# Replacements in a nanobody against GTP cyclohydrolase

The target is GTP cyclohydrolase from Streptococcus.

Target sequence: MAFQKTKGRYASFGIATSLPPELIDTFWEIIDHYLKGVFPLNSILTFKIIKNNNYLSYEYFDRKAGTRIVFDYKARFDPFYPETVYIVDNSGIETILLPHELN

Starting nanobody, numbered sequentially along the chain: EVQLVESGGGVVQPGGSLRLSCAASGSTSGIEGMAWYRQAPGKQRELVALIFADGGTASADSVKGRFTISRVNAKDTVYLQMNSLRPEDTALYYCYMVQRVRGRAYKYWGQGTLVTVSS

Backbone model:
């Protein structure tokens, strides 16, 4: 039952210096409004930022459930954005991380 | 307060098409997004398609290229055009909406409309 009782939300230094704040906030909006409360979430969520012509998409993937959802946004794609992003819930402390920051 | 009314469900053969609609009524200012979810018997509910206020969209990989979500801004109505229907698309389809009023998000569900794909 991950992401149920949020105590705090953070972005790693790598994420905070790689993504504009509005793109970081979009991960939380996706979780809060479209994922949590609808179906169970794992404690580690996998997202990708994907090029979609001149815009970007967020891809959510859950290997256990076999679920893949692509969110197409009108935000401009930038090749310097990270491709893979993890979001981890550790007892209510929810953090957006780059893959090597996960350990 | 908002109420969501779905329509357009029914029985269709594989390869057929259906168009679902969802009309929002009540105080509909501040809509951030409208979506379709579905739940088949014995399966977990899943997101099918979503459209944001700015025109951005989302869809499950399983329906990409076959289903198209659209919105008529003047009527606060969302449509789901469902093409190339398969038996695995059989489910109860729910309309869903997120509204933001003075910084608070409110979430609304429709009652659902049944889609059955069978030969």
């Amino acid at each position: 039952m991950a992401f149920q009782k949020t105590k705090g939300r953070y972005a790693s230094f790598g994420i905070a210096t790689s993504l504009p704040p509005e793109l970081i906030d979009t991960f939380w909006e996706i979780i809060d409004h479209y994922l949590k409360g609808v179906f169970p979430l794992n404690s580690i969520l996998t997202f990708k930022i994907i090029k979609n012509n001149n815009y970007l998409s967020y891809e959510y993937f859950d290997r256990k459930a076999g679920t893949r959802i692509v969110f197409d946004y009108k935000a401009r794609f930038d090749p310097f954005y990270p491709e893979t992003v993890y979001i981890v819930d550790n007892s209510g402390i929810e953090t957006i991380l780059l893959p090597h920051e996960l350990n | 307060e908002v109420q969501l009314v779905e329509s357009g469900g029914g029985v269709v053969q594989p390869g057929g098409s259906l168009r679902l609609s969802c009309a929002a009524s009540g105080s509909t200012s501040g809509i951030e997004g409208m979506a379709w979810y579905r739940q088949a018997p014995g399966k977990q509910r899943e997101l099918v398609a979503l459209i944001f206020a700015d025109g951005g969209t989302a869809s499950a990989d399983s329906v990409k290229g076959r289903f198209t979500i659209s919105r008529v801004n003047a009527k606060d109505t969302v449509y789901l055009q469902m093409n190339s229907l398969r038996p695995e698309d059989t489910a109860l389809y729910y309309c869903y909406m997120v509204q933001r009023v003075r910084g608070r998000a409110y979430k609304y569900w429709g009652q659902g409309t049944l889609v059955t794909v069978s030969s």

Every structure and every effect on binding described here comes from computation, not experiment.

## F52G, G55D, G56S and K107P

The binder carrying F52G, G55D, G56S and K107P is predicted to bind far worse than the starting design, which remains the reference, meaning the best design so far.

In the reference, binder Phe52 in CDR2 rests against target Tyr34 and Tyr73. Binder Lys107 in CDR3 lies against target His33 and hydrogen-bonds to the backbone of Asp32, while the two glycines only graze the target. The variant cannot be placed reliably. Losing an aromatic ring and constraining CDR3 with proline are both plausible costs, but their effects cannot be separated.

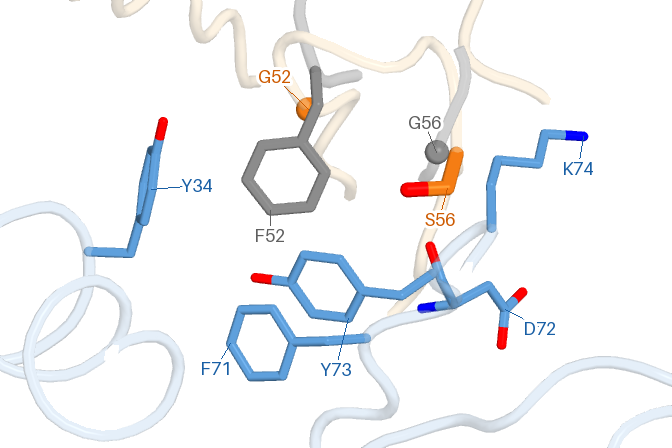
F52G and G56S overlaid on the reference pose near target Tyr34 and Phe71 to Lys74, with old side chains gray, new ones orange and target residues blue. Only one of the repeated predictions is pictured each time, with dashes for its possible hydrogen bonds; a bond that most other predictions lack is treated as absent in the text.

## G56S

For the G56S variant, the computed result is a gain in binding over the reference.

Binder Gly56 only brushes target Asp72 and Lys74. Serine packs against target Tyr73 and hydrogen-bonds to the backbone of Lys74, and elsewhere binder Arg100 gains a hydrogen bond to target His33. A small polar side chain seems to suit this spot beside the target backbone. G56S is carried forward, and the earlier loss probably arises from its companions.

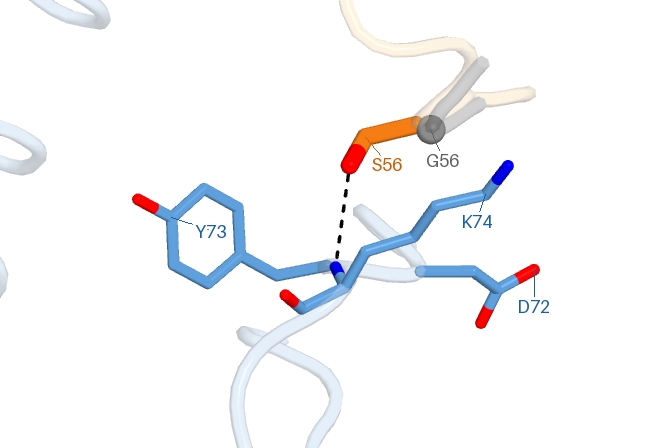
G56S beside target Asp72, Tyr73 and Lys74.

## F52M, G55Q and T57W

The binder with F52M, G55Q and T57W falls far below the reference in predicted binding and is dropped.

In the reference, binder Phe52 contacts target Tyr34 and Phe71, binder Gly55 skims target Lys74, and binder Thr57 shares a backbone hydrogen bond with target Asp72. No dependable complex emerges for the variant. Flexible methionine may fit the target's aromatic rings less well than phenylalanine, or the two larger side chains may crowd CDR2.

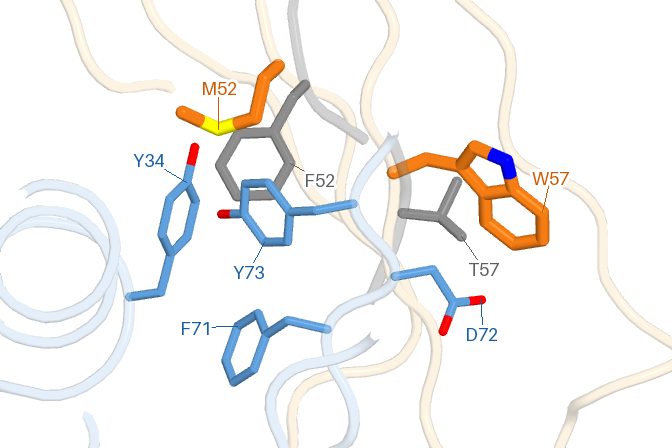
F52M and T57W with target Tyr34, Phe71, Asp72 and Tyr73.

## D54E

Set against the reference, the D54E variant has superior predicted binding and takes its place.

Binder Asp54 hydrogen-bonds through its backbone to target Lys74, whereas Glu54 makes only glancing contact with target Tyr73 and Lys74. The replacement keeps the negative charge and adds one methylene of reach. The contacts do not explain the gain.

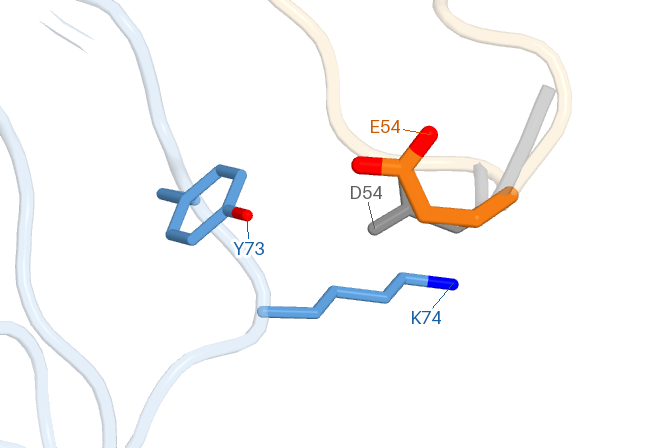
D54E near target Tyr73 and Lys74.

## E32I, S59H, Y96F and R100Y

For E32I, S59H, Y96F and R100Y together, the prediction is much worse binding, so the reference stands.

Beforehand, binder Ser59 pairs its backbone with that of target Val70, and binder Tyr96 leans on target Tyr34 while hydrogen-bonding to the backbone of His33. Binder Glu32 sits near the like-charged target Glu29, and binder Arg100 makes only marginal contact. Removing that repulsion looks attractive, yet the variant has no reliable placement. Phenylalanine lacks the hydroxyl of Tyr96, but that is only one candidate cause.

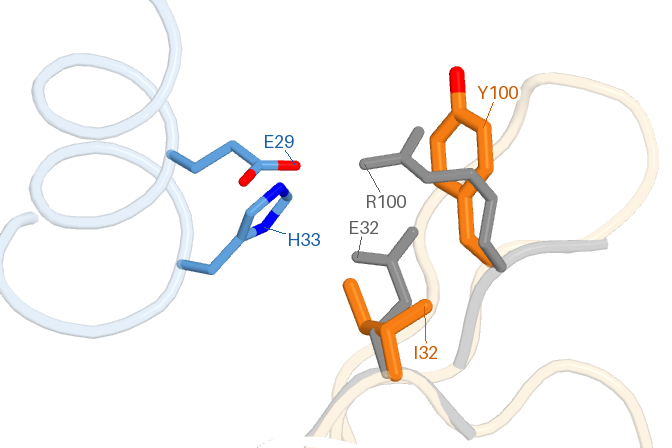
R100Y and E32I overlaid on the reference pose near target Glu29 and His33.

## L50I, G55V, Y96H and R100S

The binder bearing L50I, G55V, Y96H and R100S is predicted to underperform the reference by a wide margin and is set aside.

In the reference, binder Leu50 nestles against target Tyr34 and Phe71, and binder Tyr96 also contacts that tyrosine. Binder Gly55 and Arg100 scarcely reach the target. The variant's binding geometry is unresolved, but reshaping two neighbors of target Tyr34 at once may spoil the packing around its ring.

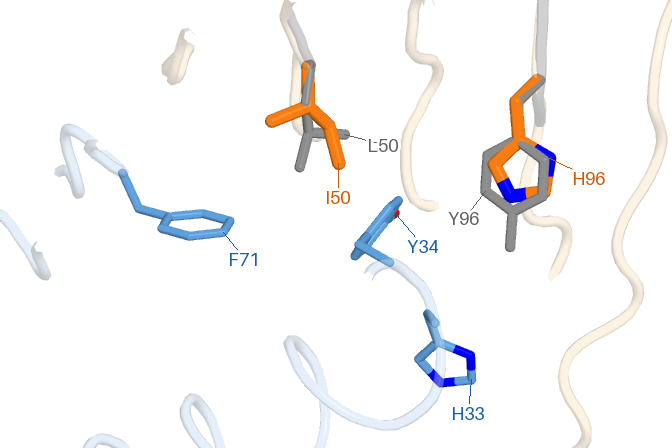
L50I and Y96H overlaid on the reference pose with target His33, Tyr34 and Phe71.

## M34Y, T57R, S59R and A105T

Here the binder carries M34Y, T57R, S59R and A105T, and it outperforms the reference in modelled binding. All four are carried forward.

Binder positions 57 and 59 keep their backbone hydrogen bonds to target Asp72 and Val70, respectively. The new Arg59 also packs against Val70 and forms a salt bridge with Asp72, which loses its bridge to binder Lys64. Arginine plausibly fits because it offers both a long aliphatic stem and a charged tip, although its contribution is not isolated. Binder position 34 has no consistent contact before or after, and Thr105 touches target His33 more lightly than alanine does.

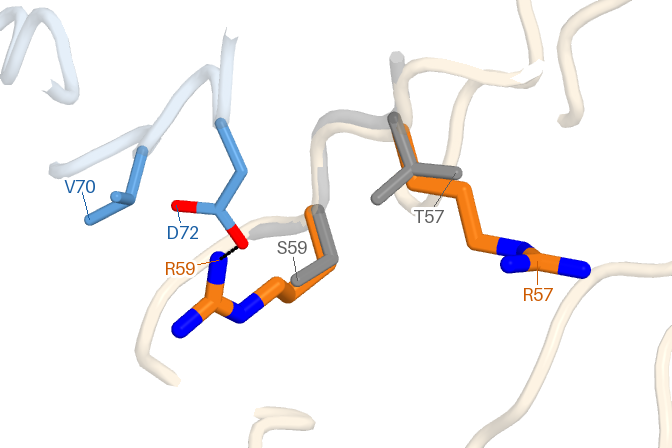
S59R and T57R alongside target Val70 and Asp72.

## E32P

Binding is computed for the E32P variant, and the result is a large loss, leaving the reference unchanged.

In the current reference, binder Glu32 in CDR1 hydrogen-bonds to target His33. Proline gives up that bond and merely grazes target Tyr34. The loss belongs to this one replacement, though it could reflect either the missing polar contact or proline's restriction of the loop backbone.

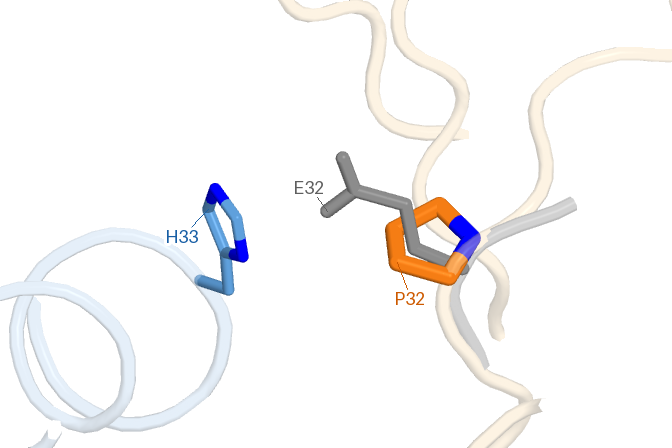
E32P next to target His33.

## R104E

The binder with R104E roughly matches the reference in predicted binding and is not carried forward.

Neither arginine nor glutamate at this CDR3 position holds a lasting contact with the target. That probably explains why even a charge reversal matters little: belonging to a CDR does not put a residue in the interface.

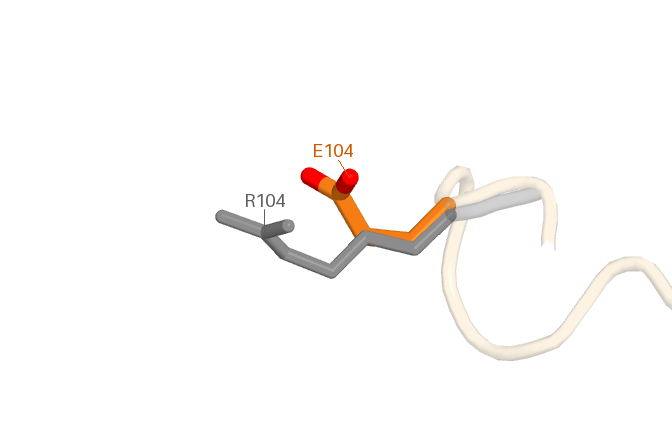
R104E, with no target residue near enough to be drawn.

## E54G, S56G, R57T and R59S

Compared with the reference, the variant with E54G, S56G, R57T and R59S has greatly inferior predicted binding and is discarded.

Binder Glu54 and Ser56 touch the target only lightly in this reference, while Arg57 and Arg59 pair with the target strand through their backbones. The variant finds no convincing position on the target. Serine cannot reproduce the salt bridge from Arg59 to target Asp72, and two extra glycines may make CDR2 too flexible.

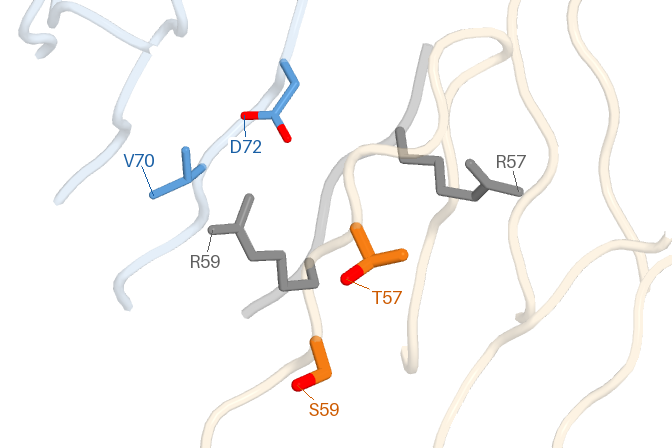
R59S and R57T with target Val70 and Asp72.

## E54L, S56Y, R57V and R59M

With E54L, S56Y, R57V and R59M, the computed verdict on binding is far worse, and the reference stays.

The same four binder positions now carry largely hydrophobic side chains, and no trustworthy complex results. Methionine resembles the stem of Arg59 but has no charge to offer target Asp72. Tyrosine may also be too large for binder position 56, which lies beside target Asp72, Tyr73 and Lys74.

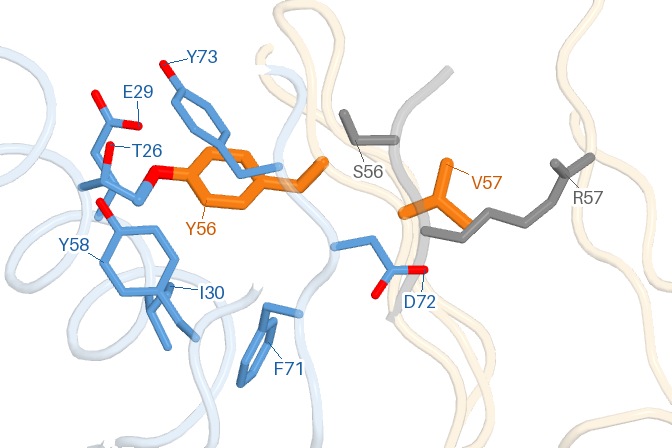
S56Y and R57V among target residues including Glu29, Ile30, Phe71, Asp72 and Tyr73.

## R57E, A58P and R59L

The binder bearing R57E, A58P and R59L is expected to bind much less well than the reference and is not kept.

In the reference, this stretch runs along the target strand, with binder Ala58 against target Phe71 between two backbone-bonded neighbors. The variant cannot be positioned with confidence, and each replacement is suspect. Proline tends to distort strands, glutamate brings negative charge toward target Asp72, and leucine cannot form a salt bridge.

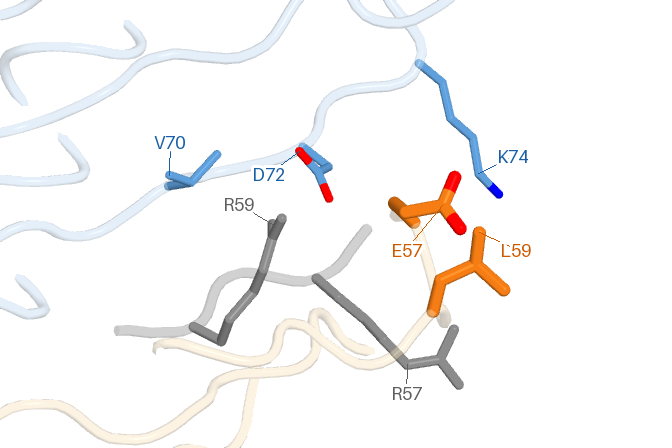
R59L and R57E overlaid on the reference pose near target Val70, Asp72 and Lys74.

## E54T, V98T and T105P

This binder carries E54T, V98T and T105P, and its predicted binding falls far short of the reference, which is retained.

Binder Val98 packs against target His33 and Tyr34, whereas the similarly shaped threonine hydrogen-bonds to that tyrosine instead. Binder position 54 loses its faint contact with target Lys74, and position 105 still just brushes His33. Nonpolar packing may be worth more here than a new hydrogen bond, although proline could also disturb CDR3.

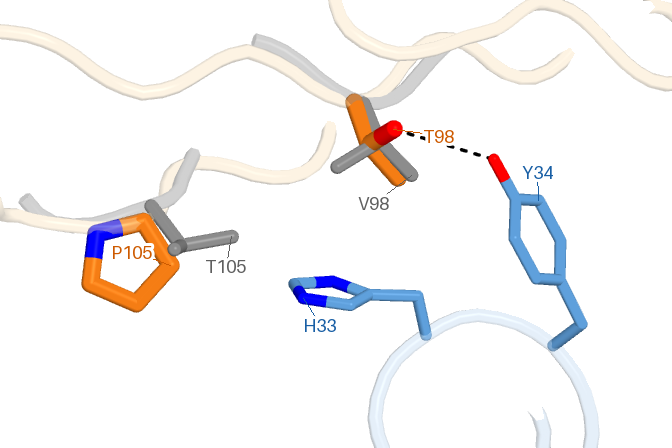
V98T and T105P beside target His33 and Tyr34.

## A35V, R57I and Y96T

For the variant with A35V, R57I and Y96T, the modelled result is a gain in binding, making it the new reference.

Binder Ala35 hardly reaches target Tyr34, but valine packs against it. Binder Thr96 gives up the contacts that tyrosine makes with target His33 and Tyr34, so growth at 35 may compensate for shrinkage at 96. Binder Ile57 keeps the backbone bond to target Asp72. Elsewhere, binder Asp61 gains a salt bridge with target Arg68, and binder Thr105 and Lys107 settle against His33. The credit belongs to the combination.

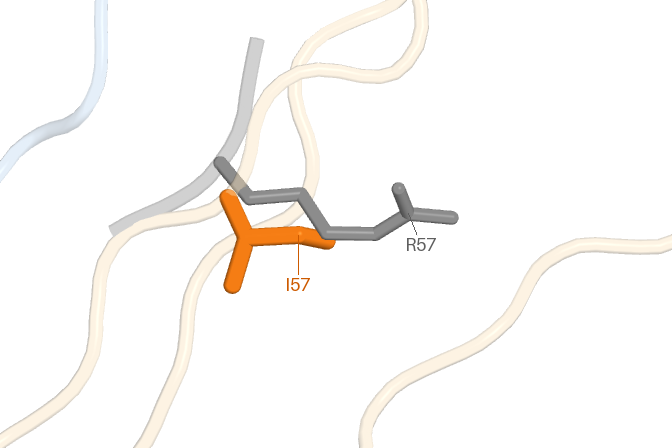
R57I, with no target residue close enough to be drawn.

## V35A, E54S, I57T and R59S

Set against the reference, the variant with V35A, E54S, I57T and R59S is far inferior in computed binding and is dropped.

These replacements remove the valine that contacts target Tyr34 and the arginine that bridges to target Asp72, and no reliable arrangement is found. Binder Glu54 has only a marginal contact to lose. Threonine at 57 supports the backbone bond in earlier designs, making it a less obvious cause.

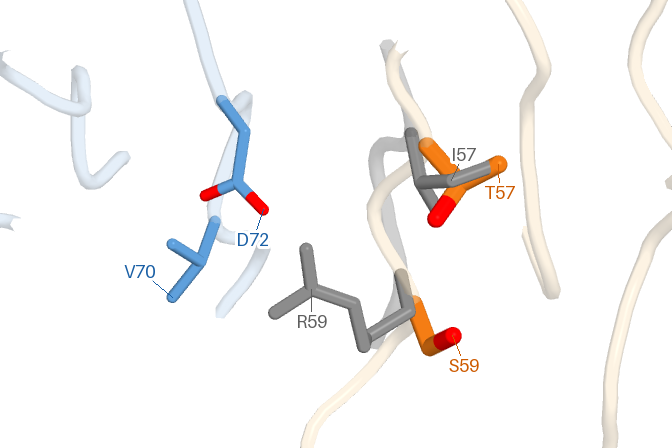
R59S and I57T overlaid on the reference pose with target Val70 and Asp72.

## V35A, S56G and R59S

For V35A, S56G and R59S, the prediction is far weaker binding, so the reference holds.

The side chains of binder Val35 and Arg59 are again removed, along with that of the lightly touching Ser56, and the variant's placement is uncertain. All three replacements restore starting residues, but the starting design has Tyr96 against target Tyr34. Combining Ala35 with Thr96 may leave that ring poorly covered just as the salt bridge to target Asp72 is removed.

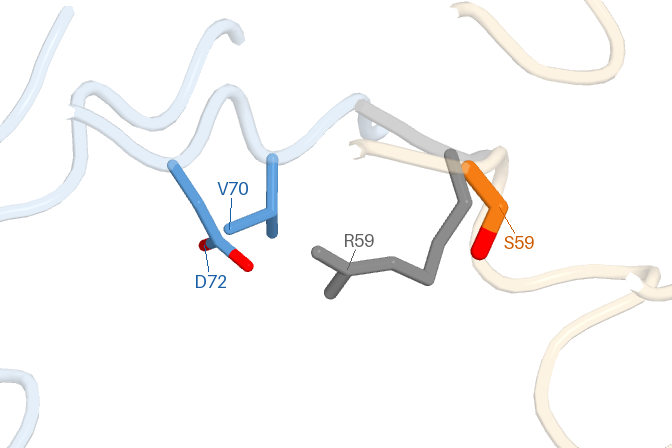
R59S overlaid on the reference pose beside target Val70 and Asp72.

## The final design

The best design overall carries M34Y, A35V, D54E, G56S, T57I, S59R, Y96T and A105T. It is predicted to bind far better than the start, with a confidently modelled interface.

Final sequence: EVQLVESGGGVVQPGGSLRLSCAASGSTSGIEGYVWYRQAPGKQRELVALIFAEGSIARADSVKGRFTISRVNAKDTVYLQMNSLRPEDTALYYCTMVQRVRGRTYKYWGQGTLVTVSS

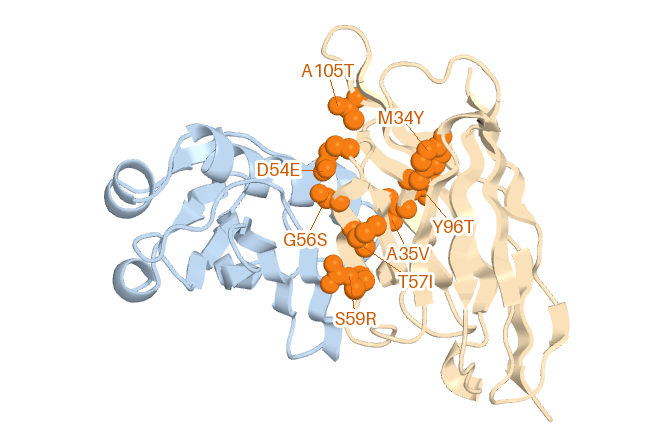
The whole final complex, with the target pale blue, the binder pale orange and side chains that differ from the start as orange spheres.

## What this target wants from a binder

The predictions favor nonpolar and aromatic side chains around target Tyr34, supplied by binder Val35, Leu50, Phe52 and Val98. Neighboring target His33 takes packing from binder Val98, Thr105 and Lys107, plus a hydrogen bond from Glu32.

They also favor backbone pairing of binder positions 57, 59 and 61 with target Asp72, Val70 and Arg68. Position 57 makes its bond as threonine, arginine or isoleucine, while binder Arg59 and Asp61 add charges complementary to Asp72 and Arg68. Nearby, binder Ala58 meets target Phe71, serine is preferred to glycine at 56, and glutamate to aspartate at 54.

In the binder's framework, Tyr37, Gln44, Arg45 and Trp109 cover the target loop from Val38 to Pro40, and Leu47 meets target Ile69. No variant tests these positions.

The predictions disfavor proline at binder position 32. Less certainly, because the evidence comes from combined replacements, they also disfavor proline at 58, 105 or 107, removing Phe52, Val35 or Arg59, a polar side chain at 98, and added bulk at 55 or 56.